# Designing an antibody Fv against ribosomal protein L7Ae

The target is ribosomal protein L7Ae from Bacillaceae.

Target sequence: MGKYLNLIGLAYRARKVSLGEDSILQDIRSRKATLVLIANDASGNTRKRLTDKCNSYDIPYRIVGSRQELSHALGKEDRVAVSVKDEGFAKKLMQLIND

Starting Fv, with its heavy chain (HC) and light chain (LC) each numbered sequentially: VH: QVQLPESGPRLVKPSETLSLTCSVSGESITIENYLWTWIRQHPGKGLEWIGNINNSGRTNYSPSLKTRLTISIDTSKNQFYLRLNSATAADTAVYYCARGWNLGGKGIGAGEIIHVWGQGTTVTVSS VL: DIVMTQSPLSLPVTPGEPASISCRSSQSLDYGNGIDFLDWYLQKPGQSPQLLIYLNDIQKSGVPDRFSGSGSGTYFTLKISRVEAEDVGVYYCMQGLQSPFTFGQGTKVEIK

Folding the sequences together gives this model.
């Protein structure tokens, strides 16, 4: 499992991650989201809704990994995106993804 | 936000039981993925982790104290407790309650990051 | 038990200058894939400890950028790029990987 995927799992256990499109959109609108991660194989509709909302609220996002990889890192099924609600985790995740 | 005041007797006689209460406020102790933790600091010395308990009552104890130690939780009162039997002068310390993130996955290895601390309460064990 | 050893134990500093504290563990703190369960705390005089840095190099929210952590495996360093008067106190490293969780002995930072 890649280093950034392992960190997502830890952030989730630390209660710094929201799952589910409605919760993620709410985090973006309230500016609680500090980073949104979207799977490479998310549907075109999901990707457009999330990226449009991130751009409107100036929330950084990354399109990385697959639904399978994100779901496995979270110990969940059918997860296409996450919002990260902590600046420390978000900064480290962006560093790891850019490496 | 969350606060963790400690309470209990400041003076304990040798051979008696040291008992402390941590009253959690600002959040429910029933929330998952937290560890409710006791830590102590002897006079002029460093920090010593004592043990923790999760919201379902599962405990993890320092081996050096395990035979005398009980940590318990009462979710209806939003409190968790420390009992240390057969107190000696060596148990004189500042006692902190704390909250940690429970990052130990299912199975191998408990992982804890302590991110909120109480104010501390001094307990002296003396005749 | 994993033994945590800090150096130095006493660190007199001049405000405006950098400071560095090391922490060595008797076993690797790598959780997996280079994530180290090593945390740094500051206990200011008369106060409870407060978390500064966790998982080696992640700053807790609200901690000034002058604090940074680095290292891996068994050797870790906390750096303060420009010490301020408010940074005095005792610094502790802690491993949170394996019970019993253990602290270093502390490094007392004080103004010369």
């Amino acid at each position: 499992m890649g280093k950034y995927l392992n960190l997502i799992g830890l952030a989730y256990r630390a209660r710094k991650v929201s799952l589910g499109e409605d919760s993620i959109l709410q985090d973006i609108r309230s500016r609680k989201a500090t980073l949104v991660l979207i799977a490479n194989d998310a549907s075109g509709n999901t990707r457009k809704r999330l990226t449009d909302k991130c751009n409107s609220y100036d929330i950084p996002y990354r399109i990385v990994g697959s639904r399978q990889e994100l779901s496995h890192a979270l110990g969940k099924e059918d997860r296409v995106a996450v919002s990260v609600k902590d600046e420390g985790f978000a900064k480290k995740l962006m560093q790891l993804i850019n490496d | 936000q969350v606060q963790l005041p400690e309470s209990g007797p400041r003076l304990v006689k040798p051979s008696e039981t040291l008992s402390l209460t941590c009253s959690v406020s600002g959040e429910s102790i029933t929330i998952e993925n937290y560890l409710w933790t006791w830590i102590r600091q002897h006079p002029g010395k460093g920090l010593e982790w004592i043990g923790n308990i999760n919201n379902s009552g599962r405990t993890n104890y320092s081996p050096s104290l395990k035979t005398r130690l009980t940590i318990s939780i009462d979710t209806s009162k939003n409190q968790f407790y420390l009992r240390l039997n057969s107190a000696t002068a060596a148990d004189t310390a500042v006692y902190y309650c704390a909250r940690g993130w429970n990052l130990g996955g299912k199975g191998i290895g408990a992982g804890e990051i302590i991110h909120v601390w109480g104010q501390g309460t001094t307990v002296t064990v003396s005749s | 038990d994993i033994v945590m050893t800090q150096s130095p134990l006493s660190l007199p500093v001049t405000p405006g200058e950098p400071a560095s504290i090391s922490c060595r563990s008797s076993q690797s703190l790598d959780y997996g894939n280079g994530i180290d369960f090593l945390d740094w705390y500051l206990q200011k005089p008369g106060q409870s400890p407060q978390l500064l840095i966790y998982l080696n190099d992640i700053q807790k929210s609200g901690v000034p950028d002058r604090f940074s952590g680095s290292g891996s495996g068994t050797y870790f360093t906390l750096k303060i790029s420009r010490v301020e008067a408010e940074d005095v106190g005792v610094y502790y490293c802690m491993q949170g990987l394996q019970s019993p969780f253990t602290f270093g002995q502390g490094t007392k930072v004080e103004i010369k």

Nothing here has been measured: all structures and effects on binding are computational predictions.

## 1. LC Leu55Pro

LC Leu55Pro is predicted to bind far more weakly than the starting design, which remains the incumbent. Leu55, in CDR-L2, only grazes the target's hydrophobic Leu7, Leu10 and Phe89, yet with proline there the antibody can no longer be placed reliably on the target. Such light contacts seem too little to explain the damage. Proline restricts the backbone and removes its amide hydrogen, so it may displace the neighbouring LC Tyr54, Asp57 and Ile58, which all engage the target.

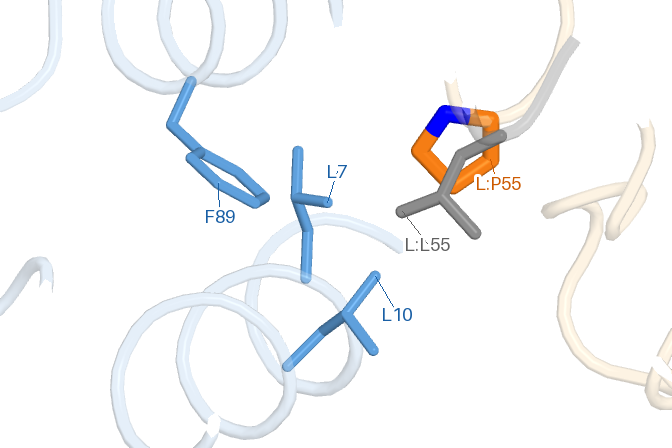
LC Leu55Pro, with the old side chain in gray, the new one in orange, and target Leu7, Leu10 and Phe89 in blue. Here and below, any dashes link polar atoms that lie close in one sampled model; only those that persist from model to model count as bonds in the text.

## 2. HC Ile113Val

Predicted affinity is higher with HC Ile113Val, and this mutant becomes the incumbent. Neither isoleucine nor valine at this CDR-H3 position makes a consistent contact with the target, so the contacts do not explain the gain. One possibility is that removing a methyl group helps the loop settle into its bound shape.

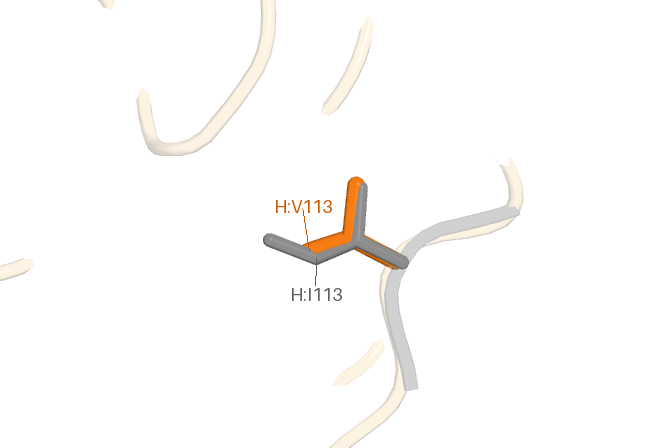
HC Ile113Val, with no target residue near enough to be drawn.

## 3. HC Asn102Phe

The substitution HC Asn102Phe is predicted to weaken binding and is dropped. Asn102 lies in CDR-H3 between Trp101 and Leu103, which both rest against the target, but itself only brushes target Arg13. Phenylalanine does no more, despite its size. The small polar amide may help shape the loop in a way that a hydrophobic ring cannot.

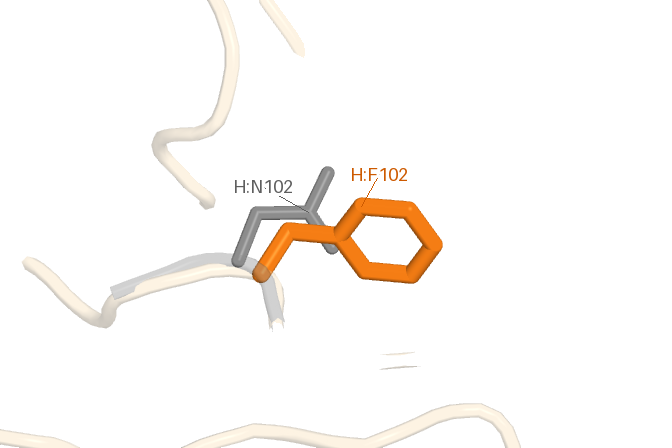
HC Asn102Phe, shown without target residues because none is close enough.

## 4. HC Gly104Ala

HC Gly104Ala leaves predicted affinity about the same, so the incumbent keeps its glycine. Both residues make only marginal contact with target Arg13, although in the mutant the adjacent HC Leu103 loses its packing against target Leu10. This part of CDR-H3 appears to accept an added methyl group without profiting from it.

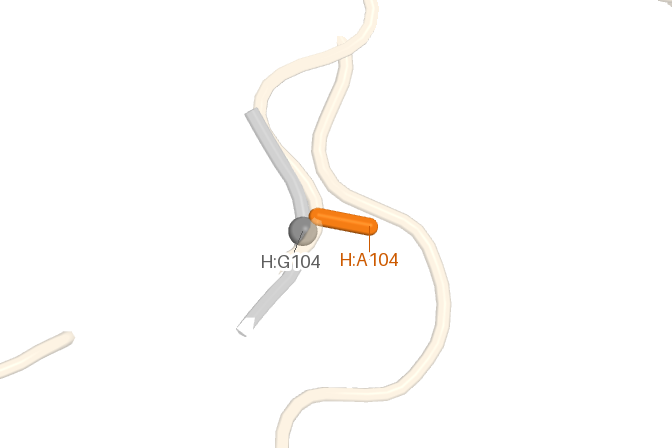
HC Gly104Ala, with the target too distant to appear.

## 5. LC Ile58Val

With LC Ile58Val, predicted affinity is much lower, and isoleucine stays. This CDR-L2 residue lies against Gly88, Phe89 and Lys92 on a target helix, and valine reaches the same residues. The loss may therefore come from a looser fit. Because Gly88 has no side chain, it leaves room on the helix surface that the longer isoleucine could fill more completely. The same small trim that helps at HC 113 is costly here.

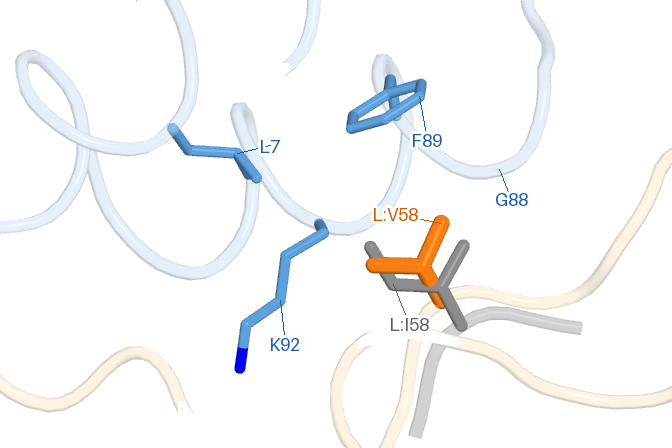
LC Ile58Val beside target Leu7, Gly88, Phe89 and Lys92.

## 6. HC Leu103Trp

HC Leu103Trp is predicted to weaken binding greatly and is not kept. In the incumbent, this CDR-H3 leucine nestles against Leu10, Arg13 and Ala14 on the target's N-terminal helix. Tryptophan retains Leu10 and Ala14 and reaches target Phe89, but gives up Arg13. The bulky indole probably has to sit differently, and its new contact does not appear to compensate.

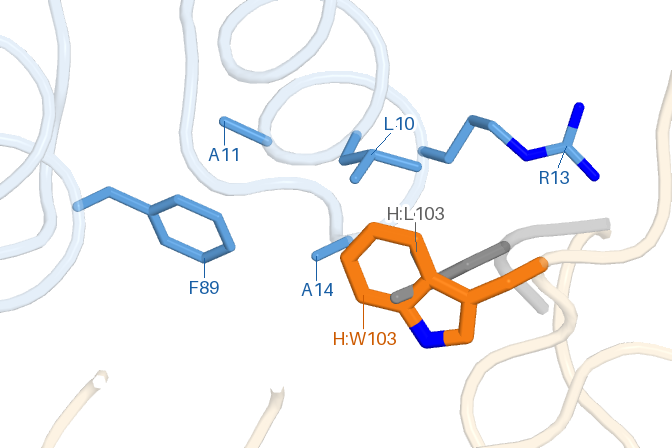
HC Leu103Trp among target Leu10, Ala11, Arg13, Ala14 and Phe89.

## 7. LC Tyr31Asp

The LC Tyr31Asp mutant is predicted to bind more tightly and takes over as the incumbent, with HC Ile113Val still in place. Tyrosine at this CDR-L1 position leans on target Leu10, whereas aspartate forms a hydrogen bond with target Asn6. Nearby, LC Ile35 loses its contact with target Leu7. The hydrogen bond may outweigh the lost packing, and a negative charge may also suit a target helix that carries Lys3 and Arg13, although no salt bridge to either is seen.

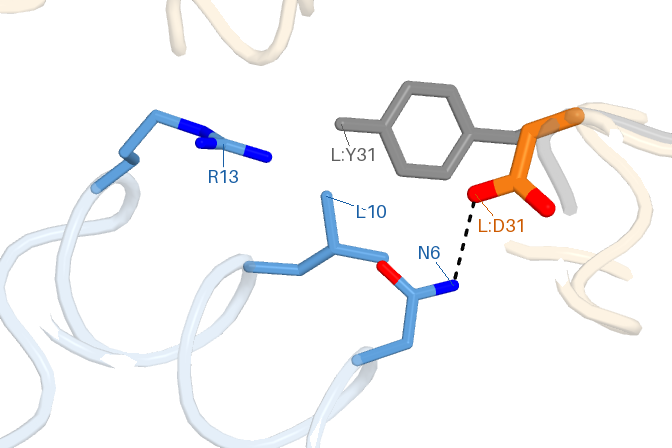
LC Tyr31Asp with target Asn6, Leu10 and Arg13.

## 8. HC Trp101Arg

Predicted affinity falls sharply with HC Trp101Arg, and the incumbent stands. Trp101 in CDR-H3 donates a hydrogen bond to the backbone of target Ala14 and lies against Ala14, Lys16 and Phe89. With arginine, no dependable bound arrangement emerges. Arginine can also donate hydrogen bonds, but it lacks the broad, rigid indole, and its positive charge is probably unwelcome near the target's Arg13, Arg15 and Lys16.

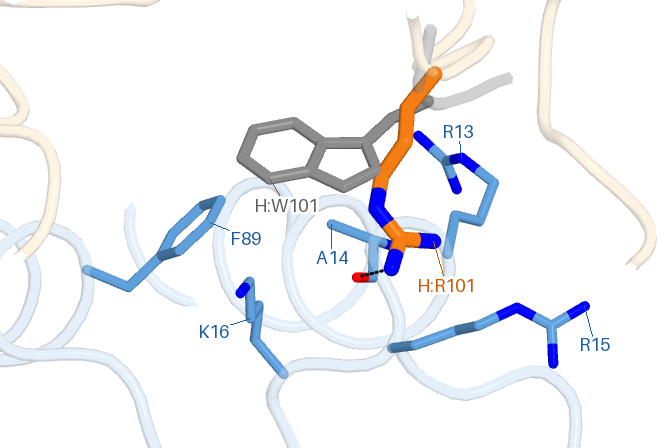
HC Trp101Arg next to target Arg13, Ala14, Arg15, Lys16 and Phe89.

## 9. HC Leu103Phe

HC Leu103Phe is predicted to strengthen binding and is carried forward in the new incumbent. Phenylalanine meets target Leu10, Arg13 and Ala14, just as leucine does. Its flat ring plausibly covers this patch more fully while staying compact enough to keep the Arg13 contact that tryptophan forfeits.

The gain comes despite the loss of hydrogen bonds between LC Asp31 and target Asn6 and between LC Tyr54 and target Asp86. Neither seems essential, which is a reason for caution in crediting the earlier aspartate gain to its hydrogen bond.

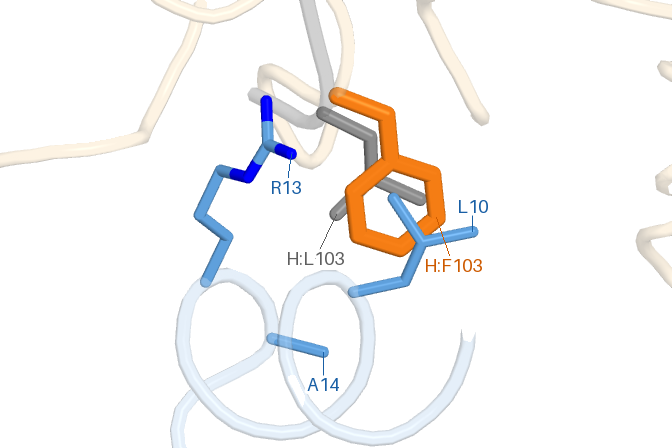
HC Leu103Phe against target Leu10, Arg13 and Ala14.

## 10. HC Asn33Val

The mutant carrying HC Asn33Val is predicted to bind more weakly and is set aside. Asn33 in CDR-H1 rests against target Arg13. Valine keeps that contact and adds target Arg15, while hydrogen bonds appear between HC Tyr34 and target Arg15 and between LC Asp31 and target Asn6. These additions do not explain a loss. Perhaps a branched, nonpolar side chain suits this charged surface, or the loop's own backbone, less well than asparagine does.

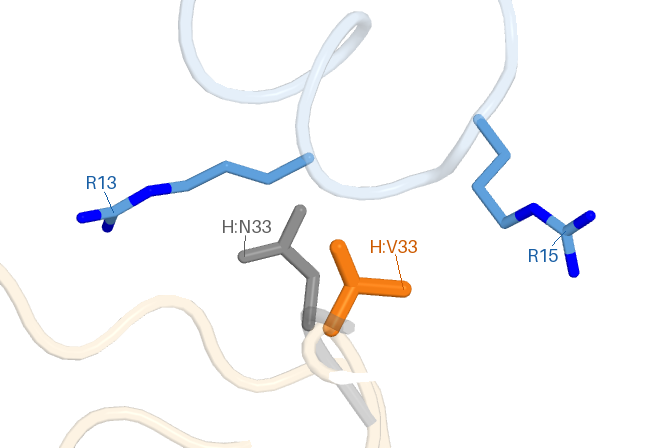
HC Asn33Val near target Arg13 and Arg15.

## 11. HC Ile31Val

HC Ile31Val makes little difference to predicted binding and is not adopted. Isoleucine at this CDR-H1 position skims Arg15, in a target loop, and valine settles against it more fully. Contact with a long, flexible arginine may simply be worth little at this spot.

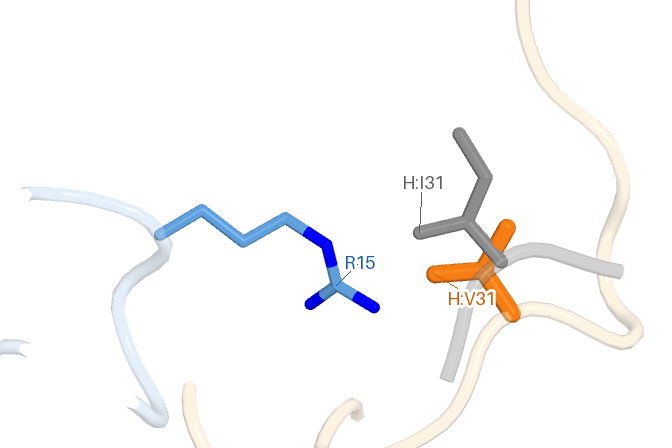
HC Ile31Val alongside target Arg15.

## 12. HC Phe103Ser

For HC Phe103Ser, predicted affinity is far lower, so phenylalanine remains. The ring covers target Leu10, Arg13 and Ala14, whereas the serine mutant yields no trustworthy model of the complex. A small hydroxyl side chain presumably leaves the nonpolar parts of this patch uncovered. Taken together, the variants suggest a narrow preference: serine is too small and polar, leucine serves, phenylalanine fits better, and tryptophan is too large.

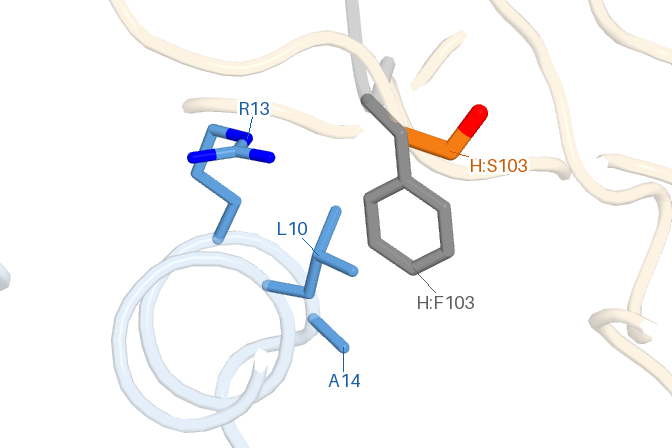
HC Phe103Ser facing target Leu10, Arg13 and Ala14.

## 13. HC Asn33His

HC Asn33His is predicted to bind about as tightly as the incumbent, which is retained. Histidine lies against target Arg13 as asparagine does. Both are polar and unbranched at the beta carbon, and either property could explain why histidine is tolerated where valine is not.

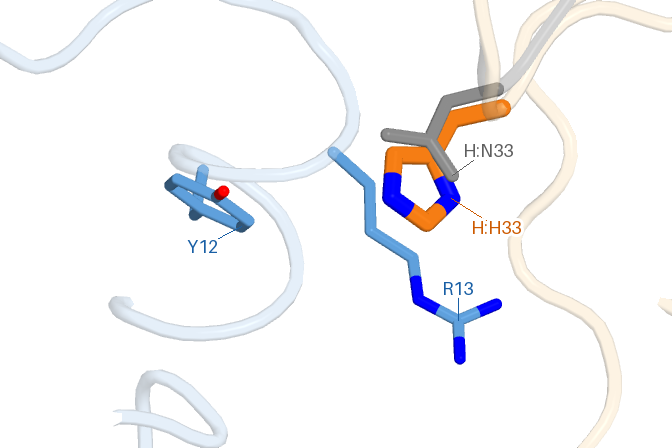
HC Asn33His with target Tyr12 and Arg13.

## 14. LC Tyr54His

Predicted affinity is essentially unchanged by LC Tyr54His, and the incumbent keeps tyrosine. At this framework position, either ring sits against target Phe89. In the mutant, LC Asp31 regains its hydrogen bond to target Asn6 and LC Ile58 reaches target Leu7, with no net benefit. A ring beside Phe89 may be what counts, with the tyrosine hydroxyl dispensable.

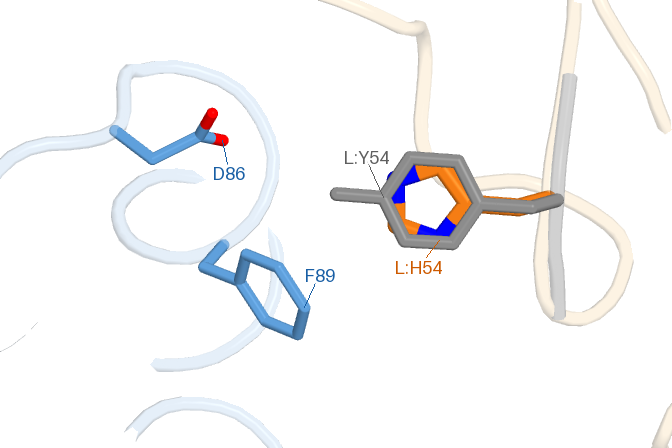
LC Tyr54His beside target Asp86 and Phe89.

## 15. HC Asn102Val

HC Asn102Val is predicted to weaken binding severely and is discarded. Valine, like asparagine, makes only glancing contact with target Arg13, but the neighbouring HC Phe103 now loses its packing against that arginine. Both hydrophobic replacements at HC 102 thus do harm without altering the position's own contact. Asparagine probably supports the loop shape that presents HC Trp101 and Phe103, and beta-branched valine may disturb that shape more than phenylalanine does.

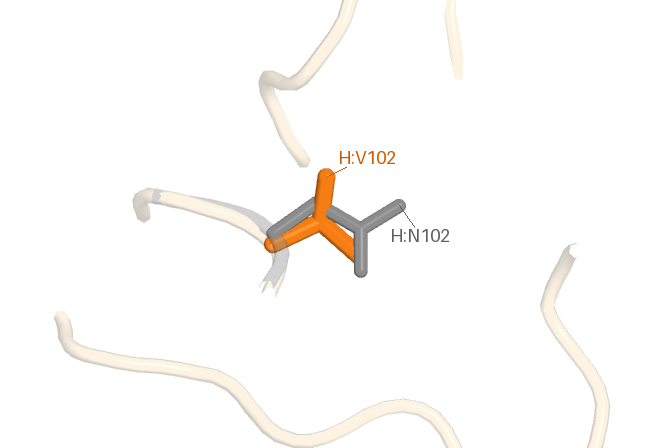
HC Asn102Val, with no target residue within drawing range.

## The resulting design

The best design carries HC Leu103Phe + HC Ile113Val + LC Tyr31Asp. It is predicted to bind far more tightly than the starting Fv, and its interface is modelled with confidence.

Final Fv: VH: QVQLPESGPRLVKPSETLSLTCSVSGESITIENYLWTWIRQHPGKGLEWIGNINNSGRTNYSPSLKTRLTISIDTSKNQFYLRLNSATAADTAVYYCARGWNFGGKGIGAGEVIHVWGQGTTVTVSS VL: DIVMTQSPLSLPVTPGEPASISCRSSQSLDDGNGIDFLDWYLQKPGQSPQLLIYLNDIQKSGVPDRFSGSGSGTYFTLKISRVEAEDVGVYYCMQGLQSPFTFGQGTKVEIK

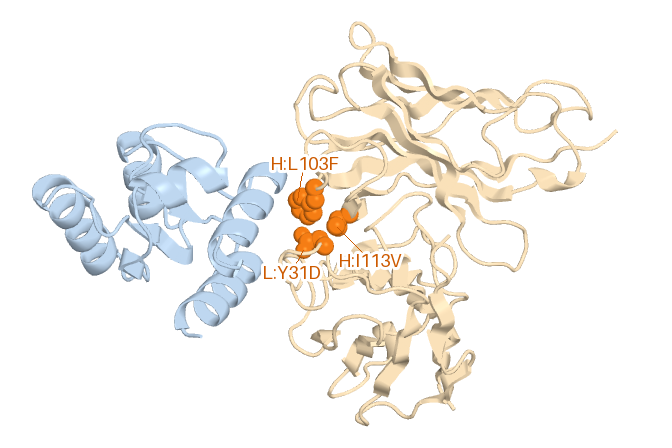
The whole final complex, with the target in pale blue, the binder in pale orange, and HC Phe103, HC Val113 and LC Asp31 as orange spheres.

## What this target wants from a binder

The predictions favor closely fitted hydrophobic side chains against the target's helices. In CDR-H3, that means tryptophan at HC 101, against target Ala14 and Lys16, and phenylalanine at HC 103, against target Leu10, Arg13 and Ala14. In CDR-L2, they favor isoleucine at LC 58, over target Gly88, Phe89 and Lys92. LC Asp57 forms a salt bridge with target Lys92, and LC Asn33 and Ile35 meet target Asn6 and Leu10 respectively, though no substitution tests their importance.

Around this core, the predictions prefer aspartate to tyrosine at LC 31 and accept tyrosine or histidine at LC 54 and asparagine or histidine at HC 33. Residues with little or no target contact matter too, probably through loop shape: asparagine is favored at HC 102, valine at HC 113 and leucine at LC 55.

The predictions argue against proline at LC 55, shortening LC 58, arginine at HC 101, hydrophobic replacements at HC 102, valine at HC 33, and a small polar or oversized residue at HC 103. Added contacts alone are a poor guide to predicted affinity on this target, where preserving the fit of the core appears to count for more.